# Fitting a nanobody to a leucine patch ringed with charge

This site posed a mixed chemical problem: leucines on the target's helices lay among glutamates, aspartates and arginines, so a binder had to cover greasy surface while accommodating the charges beside it. The target was an ArsR-family transcriptional regulator from Nocardiopsis, and the binder was a nanobody. All structures and binding effects here were computed, and would need checking at the bench.

Target sequence: MLTSEQRLSAIQRLGRALSDPTRCRLLLALLEGPDYPAGLADRLGLTRQNVSNHLACLRDCGLVHTHARGRQVSYELVDDSLAHALEDLLQVVWGTTQPHETLTPSGEQSRAV

Starting nanobody: QVQLQESGGGLVQAGGSLRLSCTTSGLTSRILVVSWFRQAPGEEREFVGAISALIDNIDYADSVKGRFTISRDNAKNTFYLQMNSLKTEDTAVYYCAAKVFSRSRGERWKDYWGQGTQVTVSS

The two are predicted to dock like this:
Amino acid sequence: MLTSEQRLSAIQRLGRALSDPTRCRLLLALLEGPDYPAGLADRLGLTRQNVSNHLACLRDCGLVHTHARGRQVSYELVDDSLAHALEDLLQVVWGTTQPHETLTPSGEQSRAV
Amino acid sequence: QVQLQESGGGLVQAGGSLRLSCTTSGLTSRILVVSWFRQAPGEEREFVGAISALIDNIDYADSVKGRFTISRDNAKNTFYLQMNSLKTEDTAVYYCAAKVFSRSRGERWKDYWGQGTQVTVSS
Repeated sequence: MLTSEQRLSAIQRLGRALSDPTRCRLLLALLEGPDYPAGLADRLGLTRQNVSNHLACLRDCGLVHTHARGRQVSYELVDDSLAHALEDLLQVVWGTTQPHETLTPSGEQSRAV
Repeated sequence: QVQLQESGGGLVQAGGSLRLSCTTSGLTSRILVVSWFRQAPGEEREFVGAISALIDNIDYADSVKGRFTISRDNAKNTFYLQMNSLKTEDTAVYYCAAKVFSRSRGERWKDYWGQGTQVTVSS
């Protein structure tokens, strides 16, 4: 069982990963299934190097892992728990967006009053 | 569980246009990909194109690229296949299919299929 400090650190790492729009798009693409950097680059309209750099960041954060397939390496979400968490986030009904209090996709928070 | 129903098929002359609809119902918020396939009698099912619901990328088979366009209307839970410059070789039953996120044990995705709609292109 993780300590309270380890759990906080894990959530903070997820938050940092999700703060970048490209990493979010990569995680959502990988919800559809495993894919190669070249395929992800084509689907997202990005360079292969940009995608590979962001995938390395996601791997270092523990959110994706790799499988060798001949000369290519495919990426996929680390486990079903992450996939379920990402899908649950997509199902969240954000109650209201008030003029001075908003929840942003980049992880910035505003307090409800 | 997702249900899909195609509509909009029919008879059209070569060079003409048709728009197919794929209306979805059920757990539609879990749809990850909607794909169009076609099958002529005695032939294997052929990929036509697909739209990712989450990242909005659209892919087409080479045989239809530039002539067919996939779009969607989220308010109506409907996906469209606009078919232009139709050729006699486009004659087939057209199917929509959805790859849907599943929470079932041992199964992360599940595929659902419509019943198909006939498109006939006459010369």

Numbering runs sequentially along each chain, without an antibody scheme. Each variant was built on the current lead and compared with it.

## The hydrophobic patch and its borders

I55S sharply reduced predicted binding. In CDR2, Ile55 had rested against the target's Leu28, Ala29, Arg43 and Leu44, whereas the serine variant could not be placed reliably. A small hydroxyl side chain probably left too much of that surface uncovered.

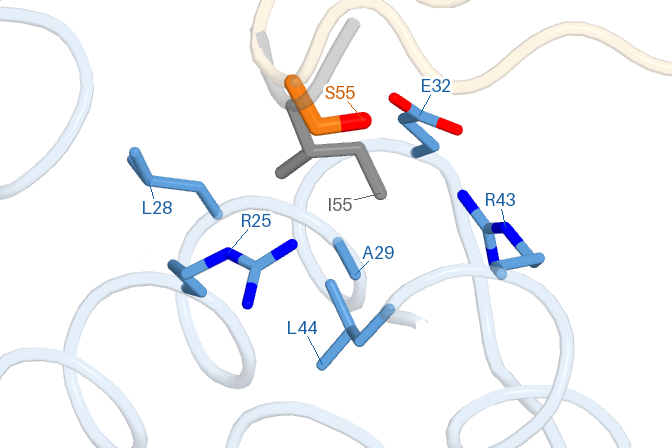
I55S overlaid on the earlier pose near target Leu28, Ala29, Arg43 and Leu44, with the old side chain gray, the new one orange and target residues blue. Each close-up shows one of several predicted models, with close polar atoms joined by dashes; the description keeps to bonds found in a majority of the models.

W109I, in CDR3, badly underperformed in silico. Trp109 had lain against target Leu31, Glu32 and Gly33 and hydrogen-bonded to the Leu31 backbone. Isoleucine offers neither a broad ring nor a side-chain donor, which may explain why no dependable pose emerged.

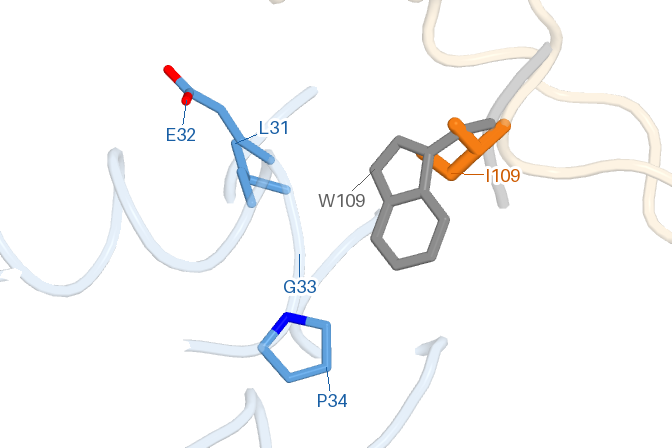
W109I overlaid on the earlier pose beside target Leu31, Glu32 and Gly33.

With S29T, predicted binding was essentially unchanged. Threonine reproduced this CDR1 serine's backbone and side-chain hydrogen bonds to target Gln91, and its extra methyl apparently added nothing. The lead kept serine.

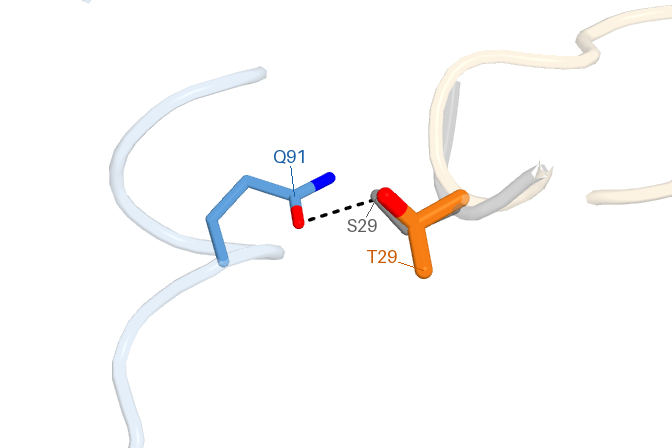
S29T beside target Gln91.

L32N made the nanobody far less likely to bind, by the model. Its CDR1 Leu32 had touched target Leu31 and Glu32, but asparagine left the pose uncertain. The two side chains are similar in size, so lost hydrophobicity was the likelier cause.

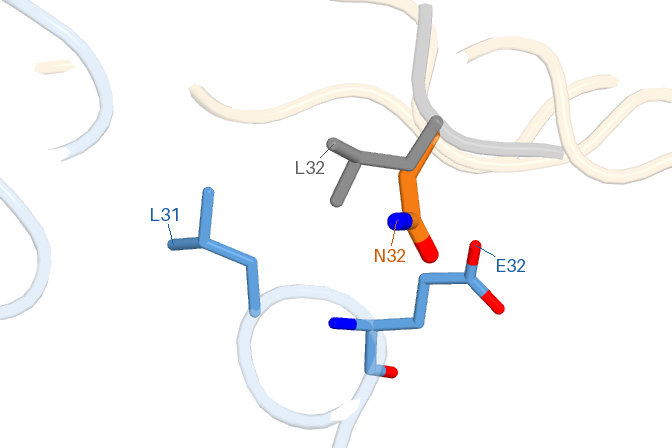
L32N overlaid on the earlier pose next to target Leu31 and Glu32.

I55T was predicted to destabilize the complex severely, with no trustworthy placement. Threonine retains isoleucine's branching but is shorter and polar, so branching alone seemed insufficient to cover the patch around target Leu28.

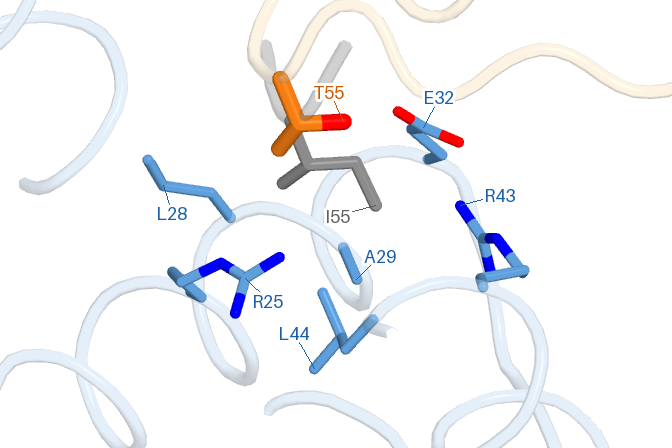
I55T overlaid on the earlier pose near target Leu28, Ala29, Arg43 and Leu44.

## Around the target's charged side chains

S102H reduced predicted binding. Ser102 in CDR3 had only grazed target His84, and histidine found no consistent partner. The pose shifted, costing binder Ile55 its contact with target Leu44 and binder Arg103 its salt bridge to target Glu87. The penalty thus looked indirect.

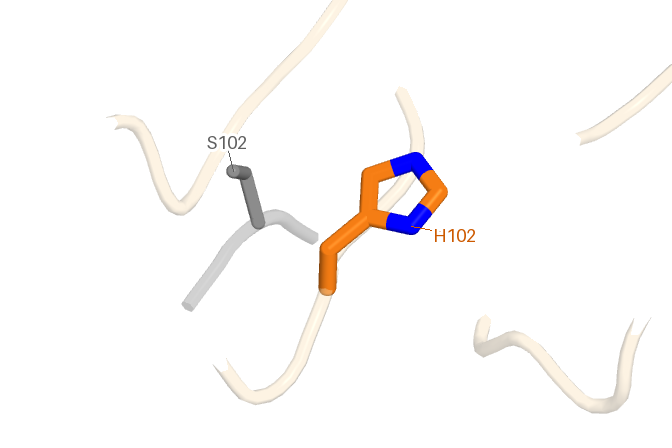
S102H with the old binder overlaid on the new pose and no target residue close enough to draw.

S52F/R103S was expected to be a much weaker binder. Ser52 in CDR2 had hydrogen-bonded to target Glu32, while Arg103 in CDR3 had leaned on target His84 and paired with Glu87 and Asp88. Both swaps removed partners for acidic groups, and the model settled on no convincing pose. Either could have been responsible.

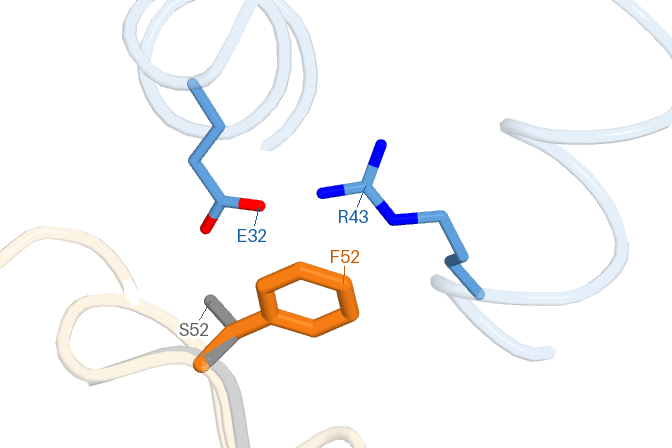
S52F overlaid on the earlier pose near target Glu32 and Arg43.

For N57K, predicted binding fell steeply. Asn57 in CDR2 had sat against target Arg43, and the lysine variant had no reliable pose. Bringing a positive charge up to that arginine plausibly caused repulsion.

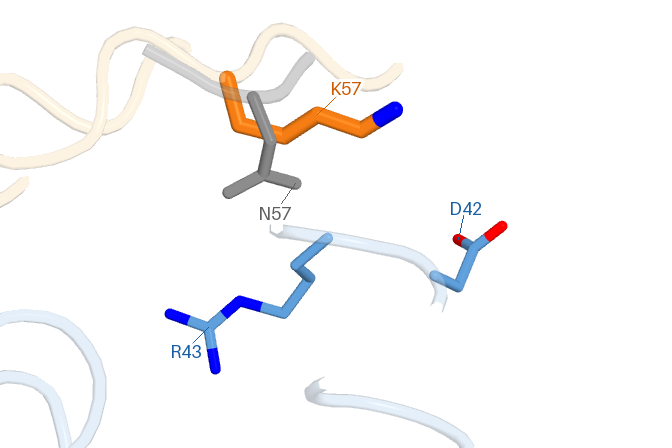
N57K near target Asp42 and Arg43.

## CDR2 and the surface around target Leu28 and Glu32

I55Y underperformed by a wide margin in silico, again without a credible pose. Tyrosine supplied plenty of carbon to replace isoleucine's contacts, but its long, flat ring may not have fitted between target Leu28 and Arg43. Together with serine and threonine, it suggested that this spot needed both nonpolar character and a compact shape.

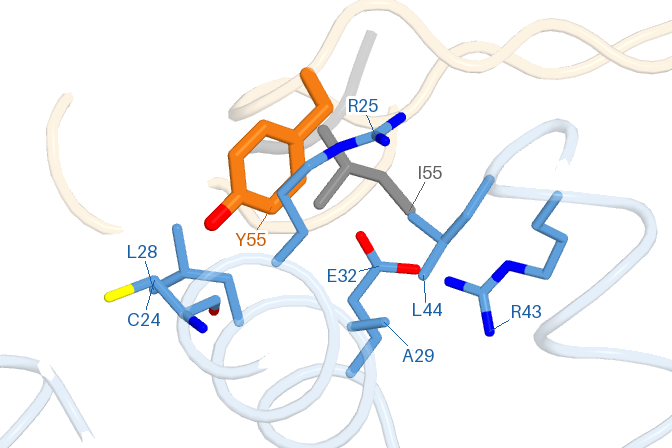
I55Y overlaid on the earlier pose near target Leu28, Ala29, Arg43 and Leu44.

L54M/D56Y improved predicted binding and became the current lead. Leu54 had contacted target Leu28, Leu31 and Leu90, whereas methionine lay against Leu28 and Glu32. Asp56 had lacked a steady partner, and tyrosine merely brushed target Glu101.

The pose shifted as well. Binder Arg30 settled against target Glu87 and Leu90, and binder Arg108 gained a hydrogen bond to the target's Leu77 backbone. Binder Ser29 lost its bonds to target Gln91, and binder Phe101 left target Leu31. Methionine's flexibility or the removal of an acid near an acidic surface might have helped, but neither swap was tested alone.

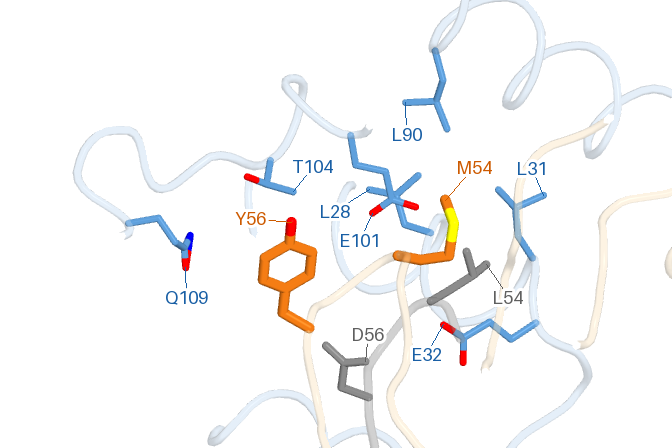
L54M/D56Y with target Leu28, Leu31, Glu32, Leu90 and Glu101.

A53L outperformed that lead in silico and was carried forward. Like alanine, leucine hardly reached target Glu32, so direct contact did not explain the gain. In another pose shift, binder Met54 formed a backbone hydrogen bond to Glu32 and binder Phe101 returned to target Leu31, although binder Asp59 approached the like-charged target Asp42. Leucine may have acted by reseating the loop.

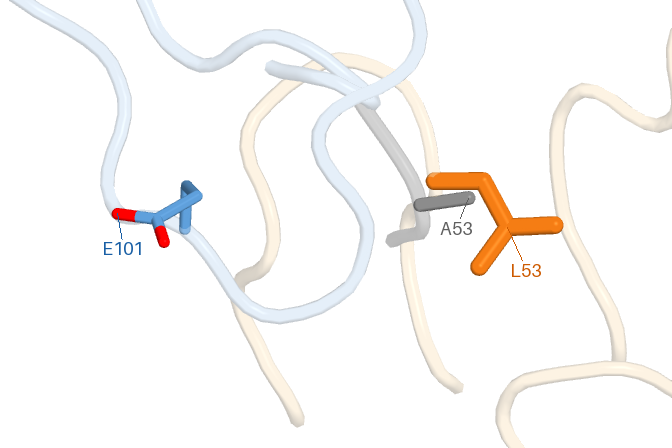
A53L with target Glu101.

M54I was expected to bind more weakly. Isoleucine held on to target Leu28 but lost methionine's contact and backbone hydrogen bond with Glu32. Branching next to the backbone may have suited this loop less well than a flexible chain.

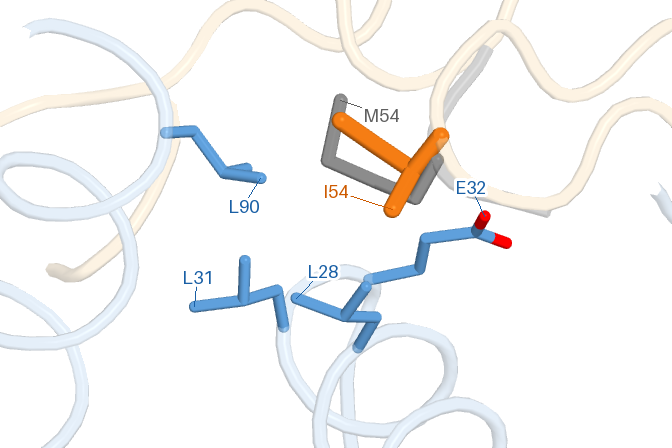
M54I near target Leu28, Leu31, Glu32 and Leu90.

V33R, in CDR1, was predicted to stabilize the complex and joined the lead. Valine had simply touched target Glu32, while arginine formed a salt bridge with it. That pairing apparently outweighed the like charge of nearby target Arg43, as well as the loss of binder Met54's backbone bond and binder Phe101's contact with target Leu31. The clash of charges between binder Asp59 and target Asp42 also disappeared.

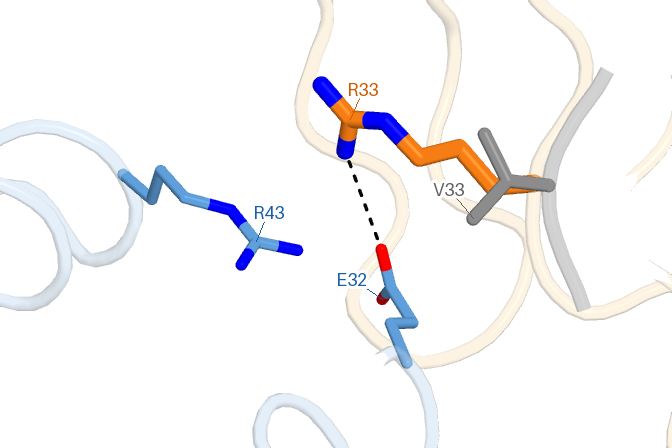
V33R with target Glu32 and Arg43.

## The span between target Arg43 and Glu87

M54K/N57Y greatly reduced predicted binding. Met54 had by then covered target Leu28, Leu31 and Glu32, but lysine turned toward Leu90 and formed a salt bridge with Glu87. Tyrosine stayed against target Arg43, trading Asn57's hydrogen bond to it for one to Asp42. In the shifted pose, binder Trp109 regained target Leu31, while binder Arg30 lost Glu87 and Leu90. The new salt bridge may only have displaced an existing one while uncovering the leucine patch, though the swaps could not be judged separately.

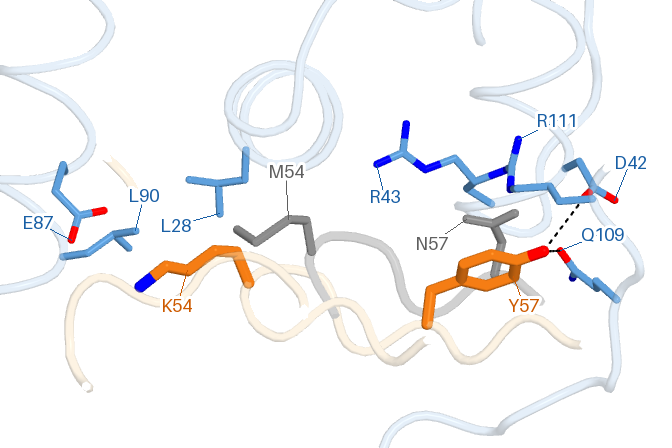
M54K/N57Y with target Leu28, Asp42, Arg43, Glu87 and Leu90.

The model rated L32K/R103T far less likely to bind. Lysine abandoned leucine's contacts with target Leu31 and Glu32 to pair with Glu87. Threonine lost arginine's salt bridge to target Asp88 and scarcely met His84. The pose moved, and despite new CDR3 contacts, binder Arg30 no longer rested on target Glu87 and Leu90, and binder Lys99 lost its bond to the target's Glu32 backbone. Blame could not be divided, but the result agreed with L32N in favoring a nonpolar side chain there.

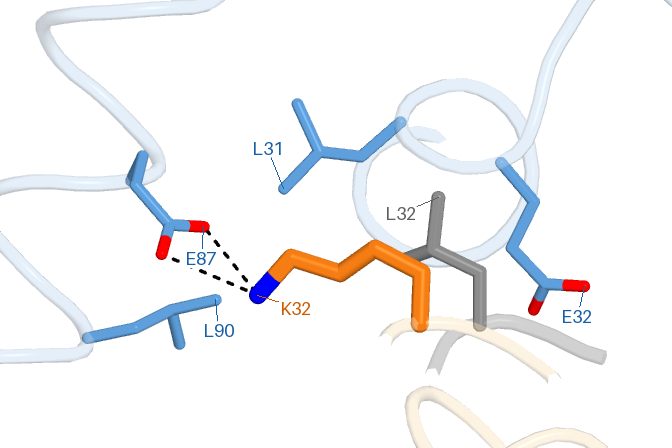
L32K with target Leu31, Glu32, Glu87 and Leu90.

S52Y/I55F was predicted to destabilize the complex strongly. Tyrosine pressed against target Glu32 and Arg43 without serine's hydrogen bond to Glu32. Phenylalanine kept Ile55's contact with target Arg25 but exchanged Ala29 and Arg43 for Leu28 and Leu44. Binder Met54 reached target Leu90, while binder Arg30 and Leu32 lost contacts. Either ring, or both, may have been too bulky, consistent with the earlier aromatic swaps at these positions.

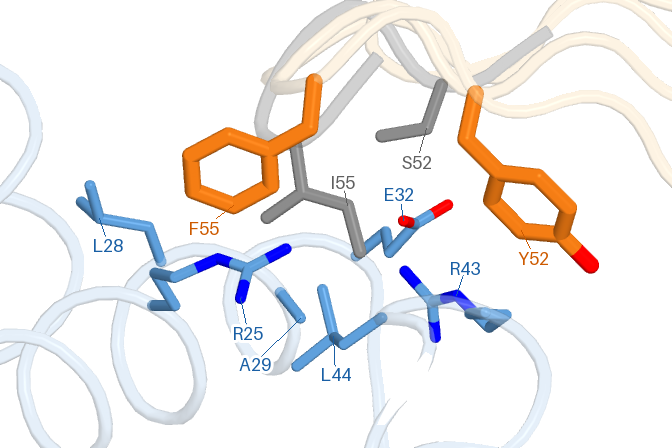
S52Y/I55F with target Arg25, Leu28, Ala29, Glu32, Arg43 and Leu44.

R30P/N57S underperformed in silico. Proline gave up Arg30's salt bridge to target Glu87 and its contact with Leu90, only skimming Glu87 and Gln91. Serine lost Asn57's hydrogen bond to target Arg43 and hardly reached it. Binder Lys99 also lost its bond to the target's Glu32 backbone. Both swaps removed polar interactions, so either could have contributed.

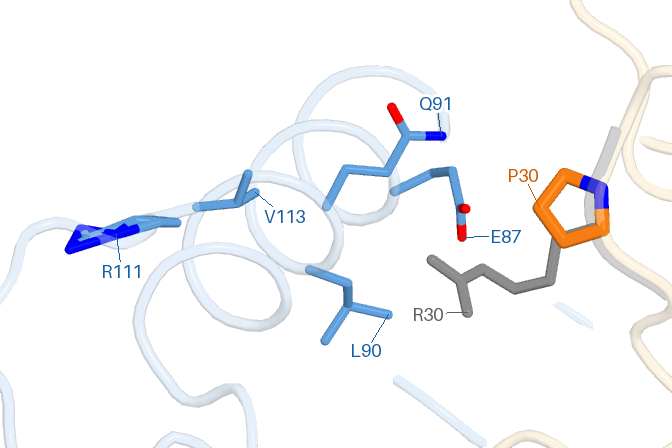
R30P with target Glu87, Leu90 and Gln91.

## What the site asked of a binder

The best design carried V33R/A53L/L54M/D56Y. It had a confidently modelled interface and was expected to be a much stronger binder than the starting nanobody.

Final sequence: QVQLQESGGGLVQAGGSLRLSCTTSGLTSRILRVSWFRQAPGEEREFVGAISLMIYNIDYADSVKGRFTISRDNAKNTFYLQMNSLKTEDTAVYYCAAKVFSRSRGERWKDYWGQGTQVTVSS

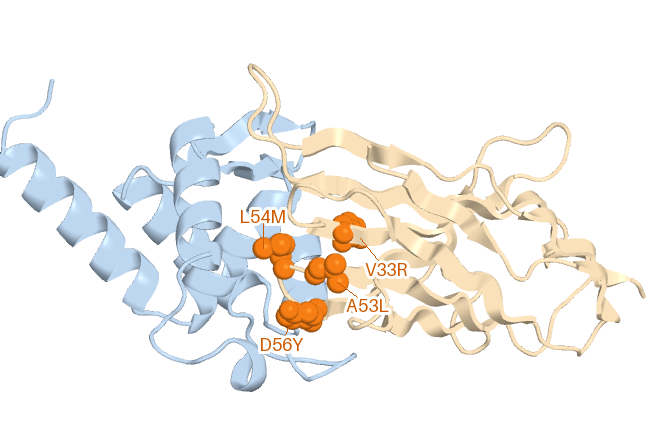
The final complex, with the target pale blue, the binder pale orange and side chains that differ from the start as orange spheres.

The predictions favored nonpolar cover over the target's helix from Arg25 to Glu32: binder Leu32, a flexible Met54 and a compact Ile55, with Trp109's broad ring against target Glu32 and Gly33. Leu53 seemed to help indirectly, and Tyr56's own contribution remained unknown.

Target Glu32 was the polar hub, engaged by binder Arg33, a small Ser52 and, through its backbone, Lys99. Binder Arg30, Arg103 and Arg108 paired with target Glu87, Asp88 and Asp80, respectively. Binder Phe101 covered target Ala83 and His84, and a neutral Asn57 bonded to target Arg43.

On the binder, the predictions argued against polar side chains at 32 or 55, a ring at 55, isoleucine at 54 or 109, lysine at 57 and histidine at 102. Paired swaps also cast doubt on rings at 52, lysine at 54 and removing the arginines at 30 or 103. Added positive charge was favored where it met an acid that the position already touched, and disfavored in variants where it left the leucine patch to find one.